The antibody Fv covers a patch of strands and adjoining loops on the [ribosomal protein bS18]-alanine N-acetyltransferase from Erysipelotrichaceae, where charged side chains lie beside exposed hydrophobic ones. All structures and outcomes here come from computational prediction, not from measurement.

Target sequence: MIRQANEQDLKALARLEGRSFQNPWTIENIQQDLKVNPFSTILVDEEDGRIRAYLDLWITFEKAQIARIATDPEFRKQGLAKALIQKGIEMAQEQQAEEFSLDVRVSNQPAIALYESMGFIILHRSKNYYEGKEDGLLMAMGI

Starting design: VH: EVQLQQSGAELVKPGASVKLSCTASGFTSTRNYAHWVKQRPEQGLEWIGRINPGKGYIKYDPKFQGKATITADTSSNSAYLQLSSLTSEDTAVYYCSRSRVFYPPEYWGQGTLVTVSA VL: DIQMTQSPSSLSASLGGKVTITCKASQDVFHFLAWYQHKPGKGPRLLIHYIDNLQPGIPSRFSGSGSGRDYSFSISNLEPEDIATYYCLQFFGPYTFGGGTKLEIK

Structure prediction before any mutation:
Amino acid sequence: MIRQANEQDLKALARLEGRSFQNPWTIENIQQDLKVNPFSTILVDEEDGRIRAYLDLWITFEKAQIARIATDPEFRKQGLAKALIQKGIEMAQEQQAEEFSLDVRVSNQPAIALYESMGFIILHRSKNYYEGKEDGLLMAMGI
Amino acid sequence: EVQLQQSGAELVKPGASVKLSCTASGFTSTRNYAHWVKQRPEQGLEWIGRINPGKGYIKYDPKFQGKATITADTSSNSAYLQLSSLTSEDTAVYYCSRSRVFYPPEYWGQGTLVTVSA
Amino acid sequence: DIQMTQSPSSLSASLGGKVTITCKASQDVFHFLAWYQHKPGKGPRLLIHYIDNLQPGIPSRFSGSGSGRDYSFSISNLEPEDIATYYCLQFFGPYTFGGGTKLEIK
Repeated sequence: MIRQANEQDLKALARLEGRSFQNPWTIENIQQDLKVNPFSTILVDEEDGRIRAYLDLWITFEKAQIARIATDPEFRKQGLAKALIQKGIEMAQEQQAEEFSLDVRVSNQPAIALYESMGFIILHRSKNYYEGKEDGLLMAMGI
Repeated sequence: EVQLQQSGAELVKPGASVKLSCTASGFTSTRNYAHWVKQRPEQGLEWIGRINPGKGYIKYDPKFQGKATITADTSSNSAYLQLSSLTSEDTAVYYCSRSRVFYPPEYWGQGTLVTVSA
Repeated sequence: DIQMTQSPSSLSASLGGKVTITCKASQDVFHFLAWYQHKPGKGPRLLIHYIDNLQPGIPSRFSGSGSGRDYSFSISNLEPEDIATYYCLQFFGPYTFGGGTKLEIK
């Protein structure tokens, strides 16, 4: 079930970050977007009291961006990321956003393939975007 | 090869309204914006707003809410800027611009001088 | 409202030289930064979008760089045709231009 996150989710989101990334977001990073950033909406996929995936979506003016997306390794390949992104697109369309974008590591071919299958195209390659060492790809779709 | 042709200079009295036009040729992108930009004498550029002609979605800079009205006519590939309740602060050159979605203003018209004088 | 502080407001440089113009945003504008050239009597001309992507037909002596809030634009091997006013633009939020930099060549 996809729902918006709340403060009681912070520890679970931080745990998911730790399971998903070598350089996870801190609880402070997540809380900033949950409580302070007016452009941010955090969506979670929850089942049986467990958060399996989340999407931090920024909707600003005419643009929507994925600020962060993670799926717990235990629940990968079940379409959770795709479902979260589809819900994010619907929310962005309701606010008359026209573009939906994200950044992805050039090495992350499974994610790139997923995004291409959803209609994202590559707009720009940012040199050393990740940790000053790996290029990022700006991918976007018109919505 | 993309060309934007703007309507001619306007001399208008305070309190009146004016409607400027901009017609594109050679520009065929399906997802696109038409923008309007203001430049007062010896000042920089100010973005007024833009319309997606295909969807009819309009966005304005907040300071131009109530002053500017942007419309478009897809059949003629034209965009329009109406300025209301004119004052001396509205004396400026007004540029139209077109862009594909994902891109900032790409192609620009020659500008239209609007002079507000009593 | 995202403010763009552009520096310097004017420059004078020699033919064949190099100039650098900076813009500082009041908040992160990510990829959504562009540079324009504006000559009297003409509409502005887009030179660079997404920080460092040259538009078709723009010479490689123009370049852009930066990230976050801090962006730079450079022209090397200055030519007489480069006499113009240059503007940055952020297009992450309601679009705002920098204050402009008037370039003169001696």

HC and LC mark the binder's heavy and light chains, each numbered sequentially. Residues without a chain label belong to the target.

## Variant 1: LC 32, 94 and 95

Changing LC Phe32 to Leu, LC Pro94 to Val and LC Tyr95 to Phe is predicted to be severely damaging. Originally, LC Phe32 in CDR-L1 rests against Lys63, both CDR-L3 residues touch Phe61, and LC Tyr95 hydrogen-bonds to Glu62. Phenylalanine lacks the hydroxyl for that bond, but the variant cannot be placed reliably on the target, so the cause stays open.

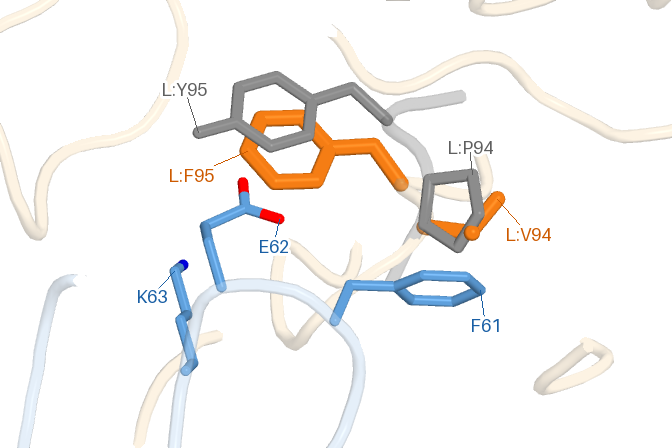
LC Tyr95 to Phe and LC Pro94 to Val near Phe61, Glu62 and Lys63, with old side chains gray, new ones orange and target residues blue. Throughout, dashed lines are the polar contacts of just the one model drawn; some don't hold up in repeat predictions, and the text doesn't count them.

## Variant 2: HC 33, LC 50 and 53

With HC Tyr33 to Trp, LC Tyr50 to Phe and LC Asn53 to Tyr, predicted affinity is lower. In CDR-H1, HC Trp33 gains a hydrogen bond to Glu98 but loses Glu62. In CDR-L2, LC Phe50 still covers Leu123, His124 and Leu138, while LC Tyr53 trades a hydrogen bond to His124 for one to the Arg125 backbone. These exchanges do not clearly explain the decline.

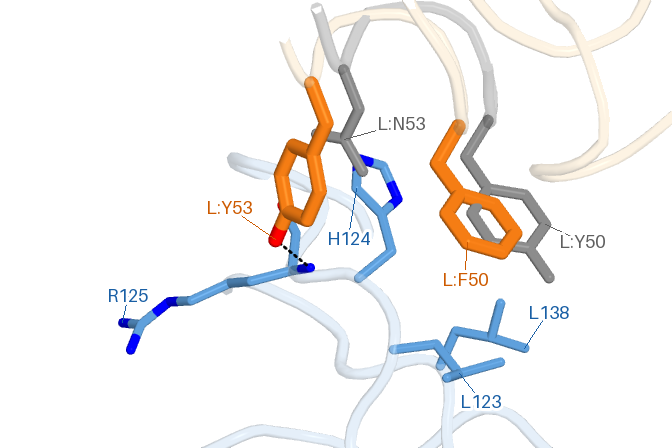
LC Tyr50 to Phe and LC Asn53 to Tyr beside Leu123, His124, Arg125 and Leu138.

## Variant 3: HC 59, LC 50 and 91

Together, HC Lys59 to Pro, LC Tyr50 to Ser and LC Phe91 to Thr are predicted to destabilize the complex greatly. Proline in CDR-H2 cannot make the lysine's hydrogen bond to the Phe61 backbone, and LC Ser50 no longer reaches Leu123 or Leu138. LC Thr91 keeps its backbone bond to Lys63. Lost hydrophobic cover plausibly contributes.

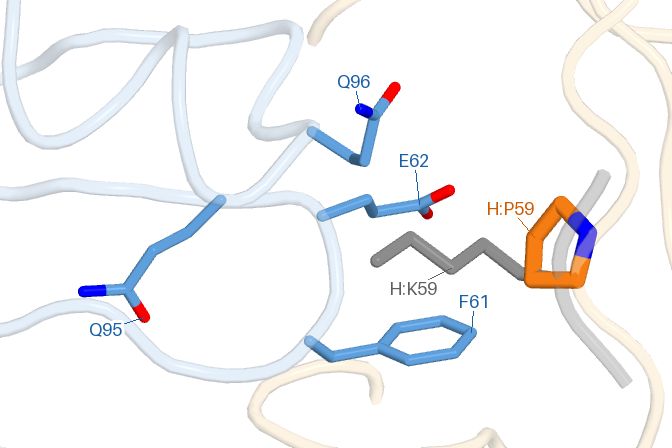
HC Lys59 to Pro with Phe61, Glu62, Gln95 and Gln96.

## Variant 4: HC 102, LC 30 and 92

Predicted affinity falls with HC Phe102 to Gly, LC Phe30 to Ser and LC Phe92 to Asn. In CDR-H3, glycine keeps the backbone bond to Glu99 but uncovers Leu123, Ala140, Met141 and Gly142. The LC rings leave Trp58 and Thr60, and both polar replacements hydrogen-bond to Gln65. The new bonds apparently cannot compensate for the lost packing.

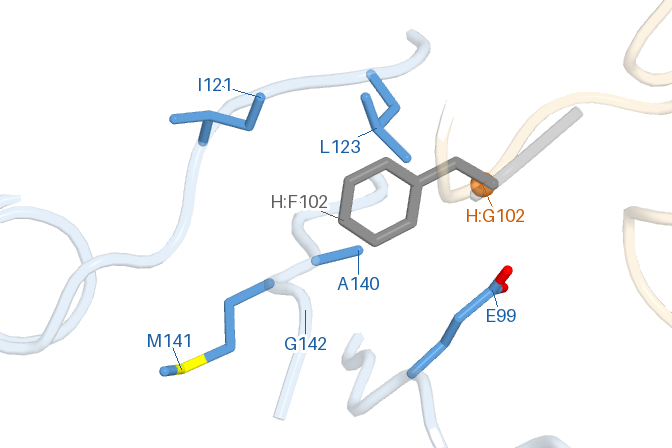
HC Phe102 to Gly beside Glu99, Ile121, Leu123, Ala140, Met141 and Gly142.

## Variant 5: LC 27

LC Gln27 to Met is predicted to be tolerated, with essentially no change. This CDR-L1 glutamine has no lasting contact, whereas methionine reaches Phe39, which seems to add little. The starting design remains the current lead.

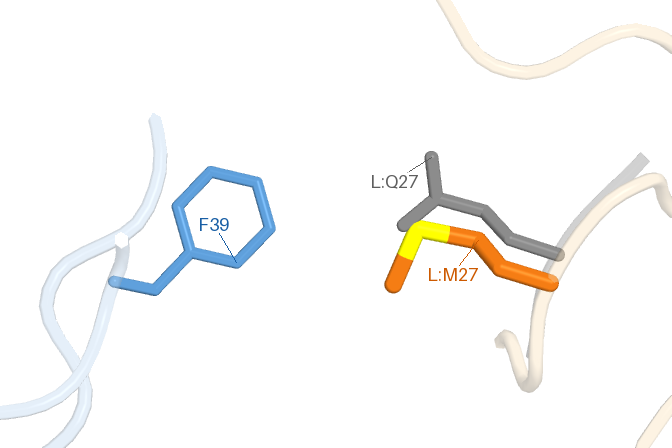
LC Gln27 to Met near Phe39.

## Variant 6: LC 32

LC Phe32 to Tyr is predicted to stabilize the complex. The ring stays against Lys63, and the added hydroxyl hydrogen-bonds to Ser101. Gaining a polar partner without sacrificing packing is the likely benefit. This becomes the current lead.

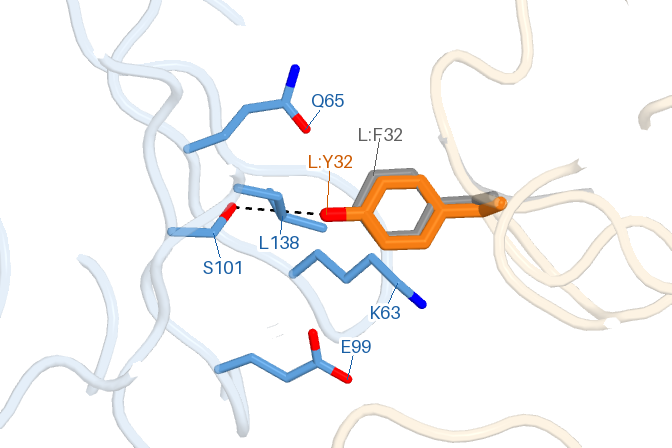
LC Phe32 to Tyr among Lys63, Gln65, Glu99, Ser101 and Leu138.

## Variant 7: HC 50 and 102, LC 32

Combining HC Arg50 to Lys, HC Phe102 to Lys and LC Tyr32 to Gln gives much lower predicted affinity. In the current lead, HC Arg50 in CDR-H2 forms salt bridges with Glu62 and Glu98, HC Phe102 covers hydrophobic surface, and LC Tyr32 meets Lys63 and Ser101. No trustworthy bound structure emerges, so burying a charge at HC 102 is only one possible culprit.

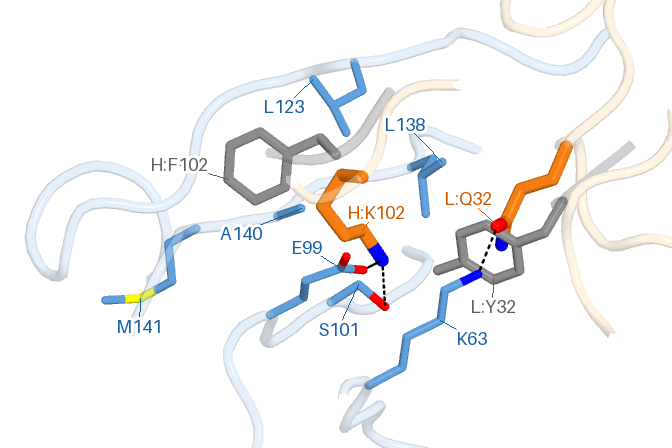
HC Phe102 to Lys and LC Tyr32 to Gln around Lys63, Glu99, Ser101, Leu123, Leu138, Ala140 and Met141.

## Variant 8: LC 30

Predicted affinity is about unchanged by LC Phe30 to Leu. Leucine gives up Trp58 and only grazes Gln65, suggesting that the aromatic contact matters little. The current lead keeps its phenylalanine.

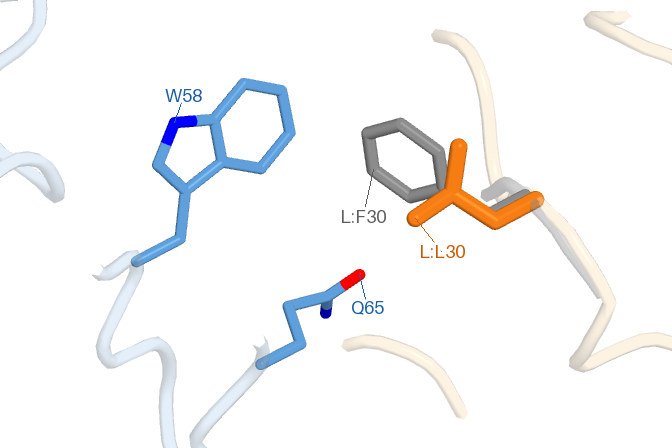
LC Phe30 to Leu near Trp58 and Gln65.

## Variant 9: LC 94

LC Pro94 to Leu is predicted to be damaging. Leucine still touches Phe61, but framework HC Trp47 loses that residue, and HC Lys59 loses both its packing and its hydrogen bond there. Compact, rigid proline probably lets both chains fit around Phe61.

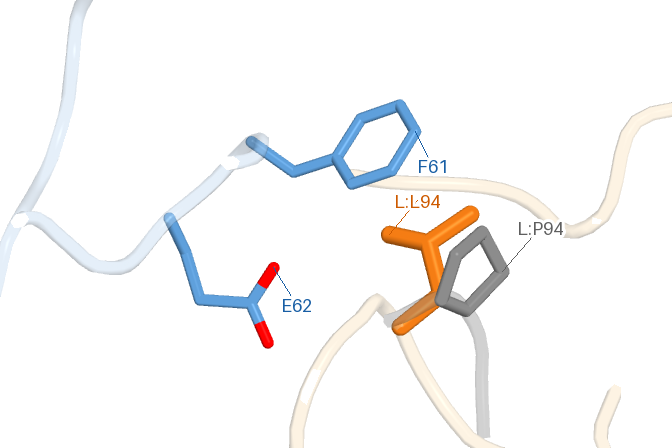
LC Pro94 to Leu beside Phe61 and Glu62.

## Variant 10: LC 50

For LC Tyr50 to Arg, predicted affinity is far lower. Arginine keeps the backbone bond to His124 and forms a salt bridge with Glu99, but abandons the ring's packing against Leu123, His124 and Leu138. An ion pair appears to be a poor substitute for covering this largely nonpolar patch.

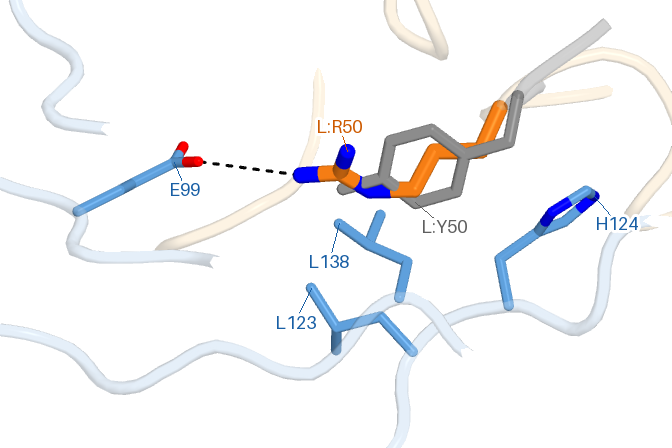
LC Tyr50 to Arg with Glu99, Leu123, His124 and Leu138.

## Variant 11: LC 91

LC Phe91 to Trp is predicted to be advantageous and joins the current lead. Both residues bond to Lys63 through their backbone. Elsewhere, HC Tyr33 gains contact with Glu62 and HC Arg50 loses its salt bridge to Glu98. The larger ring may settle the neighboring loops, but the contacts offer no clear explanation.

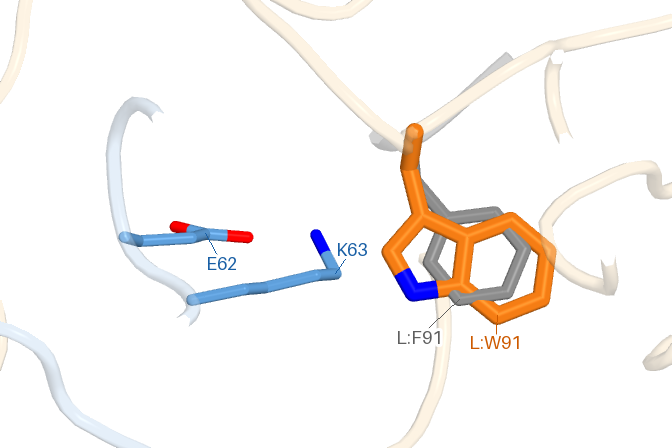
LC Phe91 to Trp near Glu62 and Lys63.

## Variant 12: HC 101, LC 50 and 53

HC Val101 to Gly, LC Tyr50 to Phe and LC Asn53 to Tyr are predicted to destabilize the complex strongly. Glycine loses the valine's contact with Glu98 and may loosen CDR-H3. LC Phe50 preserves the tyrosine's contacts, and LC Tyr53 again reaches His124 and the Arg125 backbone. This LC pair also appears in variant 2, but never alone, so its share is unknown.

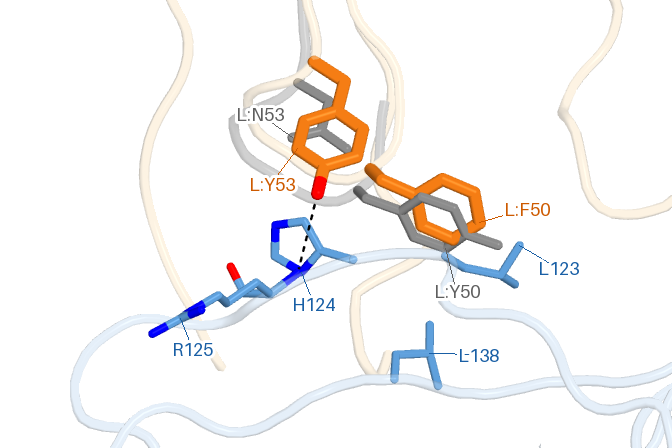
LC Tyr50 to Phe and LC Asn53 to Tyr with Leu123, His124, Arg125 and Leu138.

## Variant 13: HC 52

HC Asn52 to His lowers predicted affinity. The CDR-H2 asparagine lies against Glu98 and hydrogen-bonds to it, while histidine makes no persistent contact. HC Tyr33, HC Arg50 and HC Tyr57 form new interactions with Glu98, yet the small amide seems the better fit.

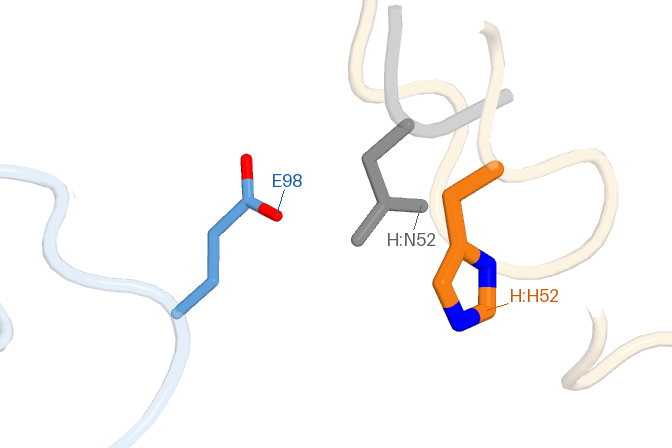
HC Asn52 to His beside Glu98.

## Variant 14: HC 102, LC 30 and 31

With HC Phe102 to Leu, LC Phe30 to Gly and LC His31 to Tyr, predicted affinity is higher, and all three enter the current lead. HC Leu102 retains Glu99, Leu123, Ala140 and Met141, exchanging Gly142 for Ile121. LC Gly30 leaves Trp58. LC Tyr31 keeps the Asp103 hydrogen bond and Leu138 contact, and now also leans on Asp103 and His124. Better packing could explain the gain, though no replacement can be credited individually.

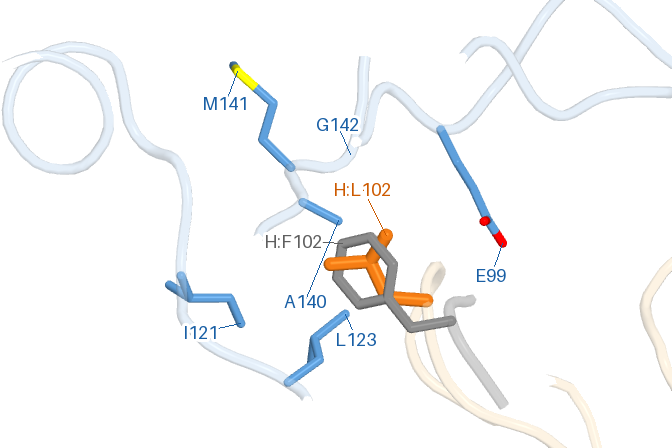
HC Phe102 to Leu among Glu99, Ile121, Leu123, Ala140, Met141 and Gly142.

## Variant 15: HC 31, 33 and 102

The set of HC Arg31 to His, HC Tyr33 to Phe and HC Leu102 to Ala is predicted to be damaging. HC His31 keeps Gly142 and Ile143, but HC Phe33 cannot hydrogen-bond to Glu98. HC Ala102 loses Ile121 and Met141 and merely brushes Glu99, Leu123 and Ala140. Either the missing hydroxyl or the reduced bulk could be responsible.

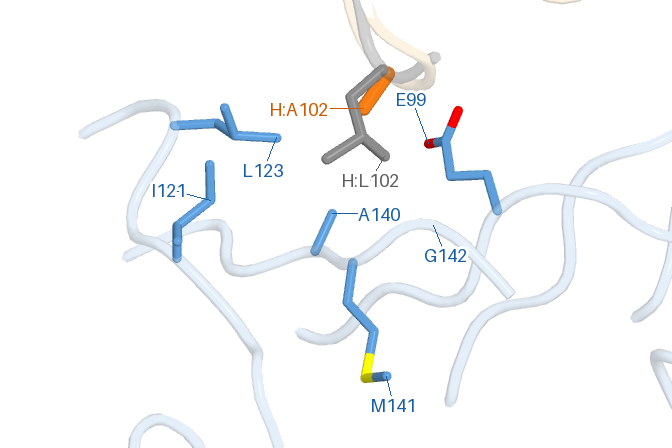
HC Leu102 to Ala beside Glu99, Ile121, Leu123, Ala140, Met141 and Gly142.

## The resulting design

Variant 14 is the best overall, with a confidently modelled interface and much higher predicted affinity than the start. It carries HC Leu102, LC Gly30, LC Tyr31, LC Tyr32 and LC Trp91.

Final sequence: VH: EVQLQQSGAELVKPGASVKLSCTASGFTSTRNYAHWVKQRPEQGLEWIGRINPGKGYIKYDPKFQGKATITADTSSNSAYLQLSSLTSEDTAVYYCSRSRVLYPPEYWGQGTLVTVSA VL: DIQMTQSPSSLSASLGGKVTITCKASQDVGYYLAWYQHKPGKGPRLLIHYIDNLQPGIPSRFSGSGSGRDYSFSISNLEPEDIATYYCLQWFGPYTFGGGTKLEIK

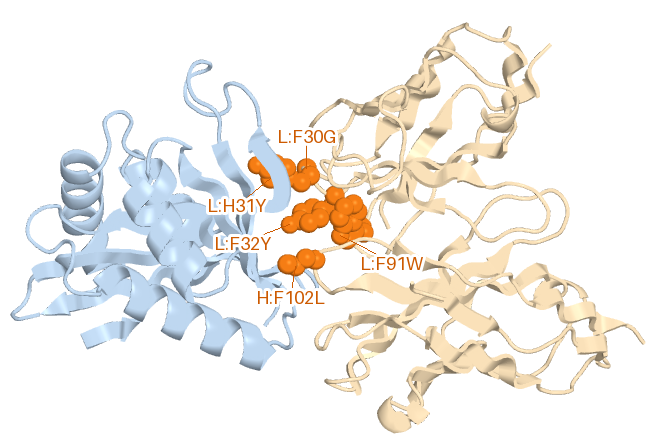
The whole final complex, with the target pale blue, the binder pale orange and side chains that differ from the start as orange spheres.

## What the target wants

The predictions favor hydrophobic cover over Ile121, Leu123, Leu138 and Ala140, supplied by a sizeable nonpolar residue at HC 102 and a ring at LC 50. They also favor tyrosine at LC 32 and tryptophan at LC 91 beside Lys63, although the LC Tyr32 bond to Ser101 is absent from the final model. LC Tyr31 suits Asp103, on evidence from a combined change.

Acidic Glu62 and Glu98 are met by hydrogen-bond donors and positive charges from HC Tyr33, HC Arg50, HC Asn52 and HC Lys59, while Phe61 prefers proline to leucine at LC 94. LC 27 and LC 30 appear more permissive.

The predictions argue against arginine at LC 50, histidine at HC 52, and combinations that shrink or charge HC 102. Above all, they disfavor giving up the central hydrophobic packing in exchange for new polar bonds.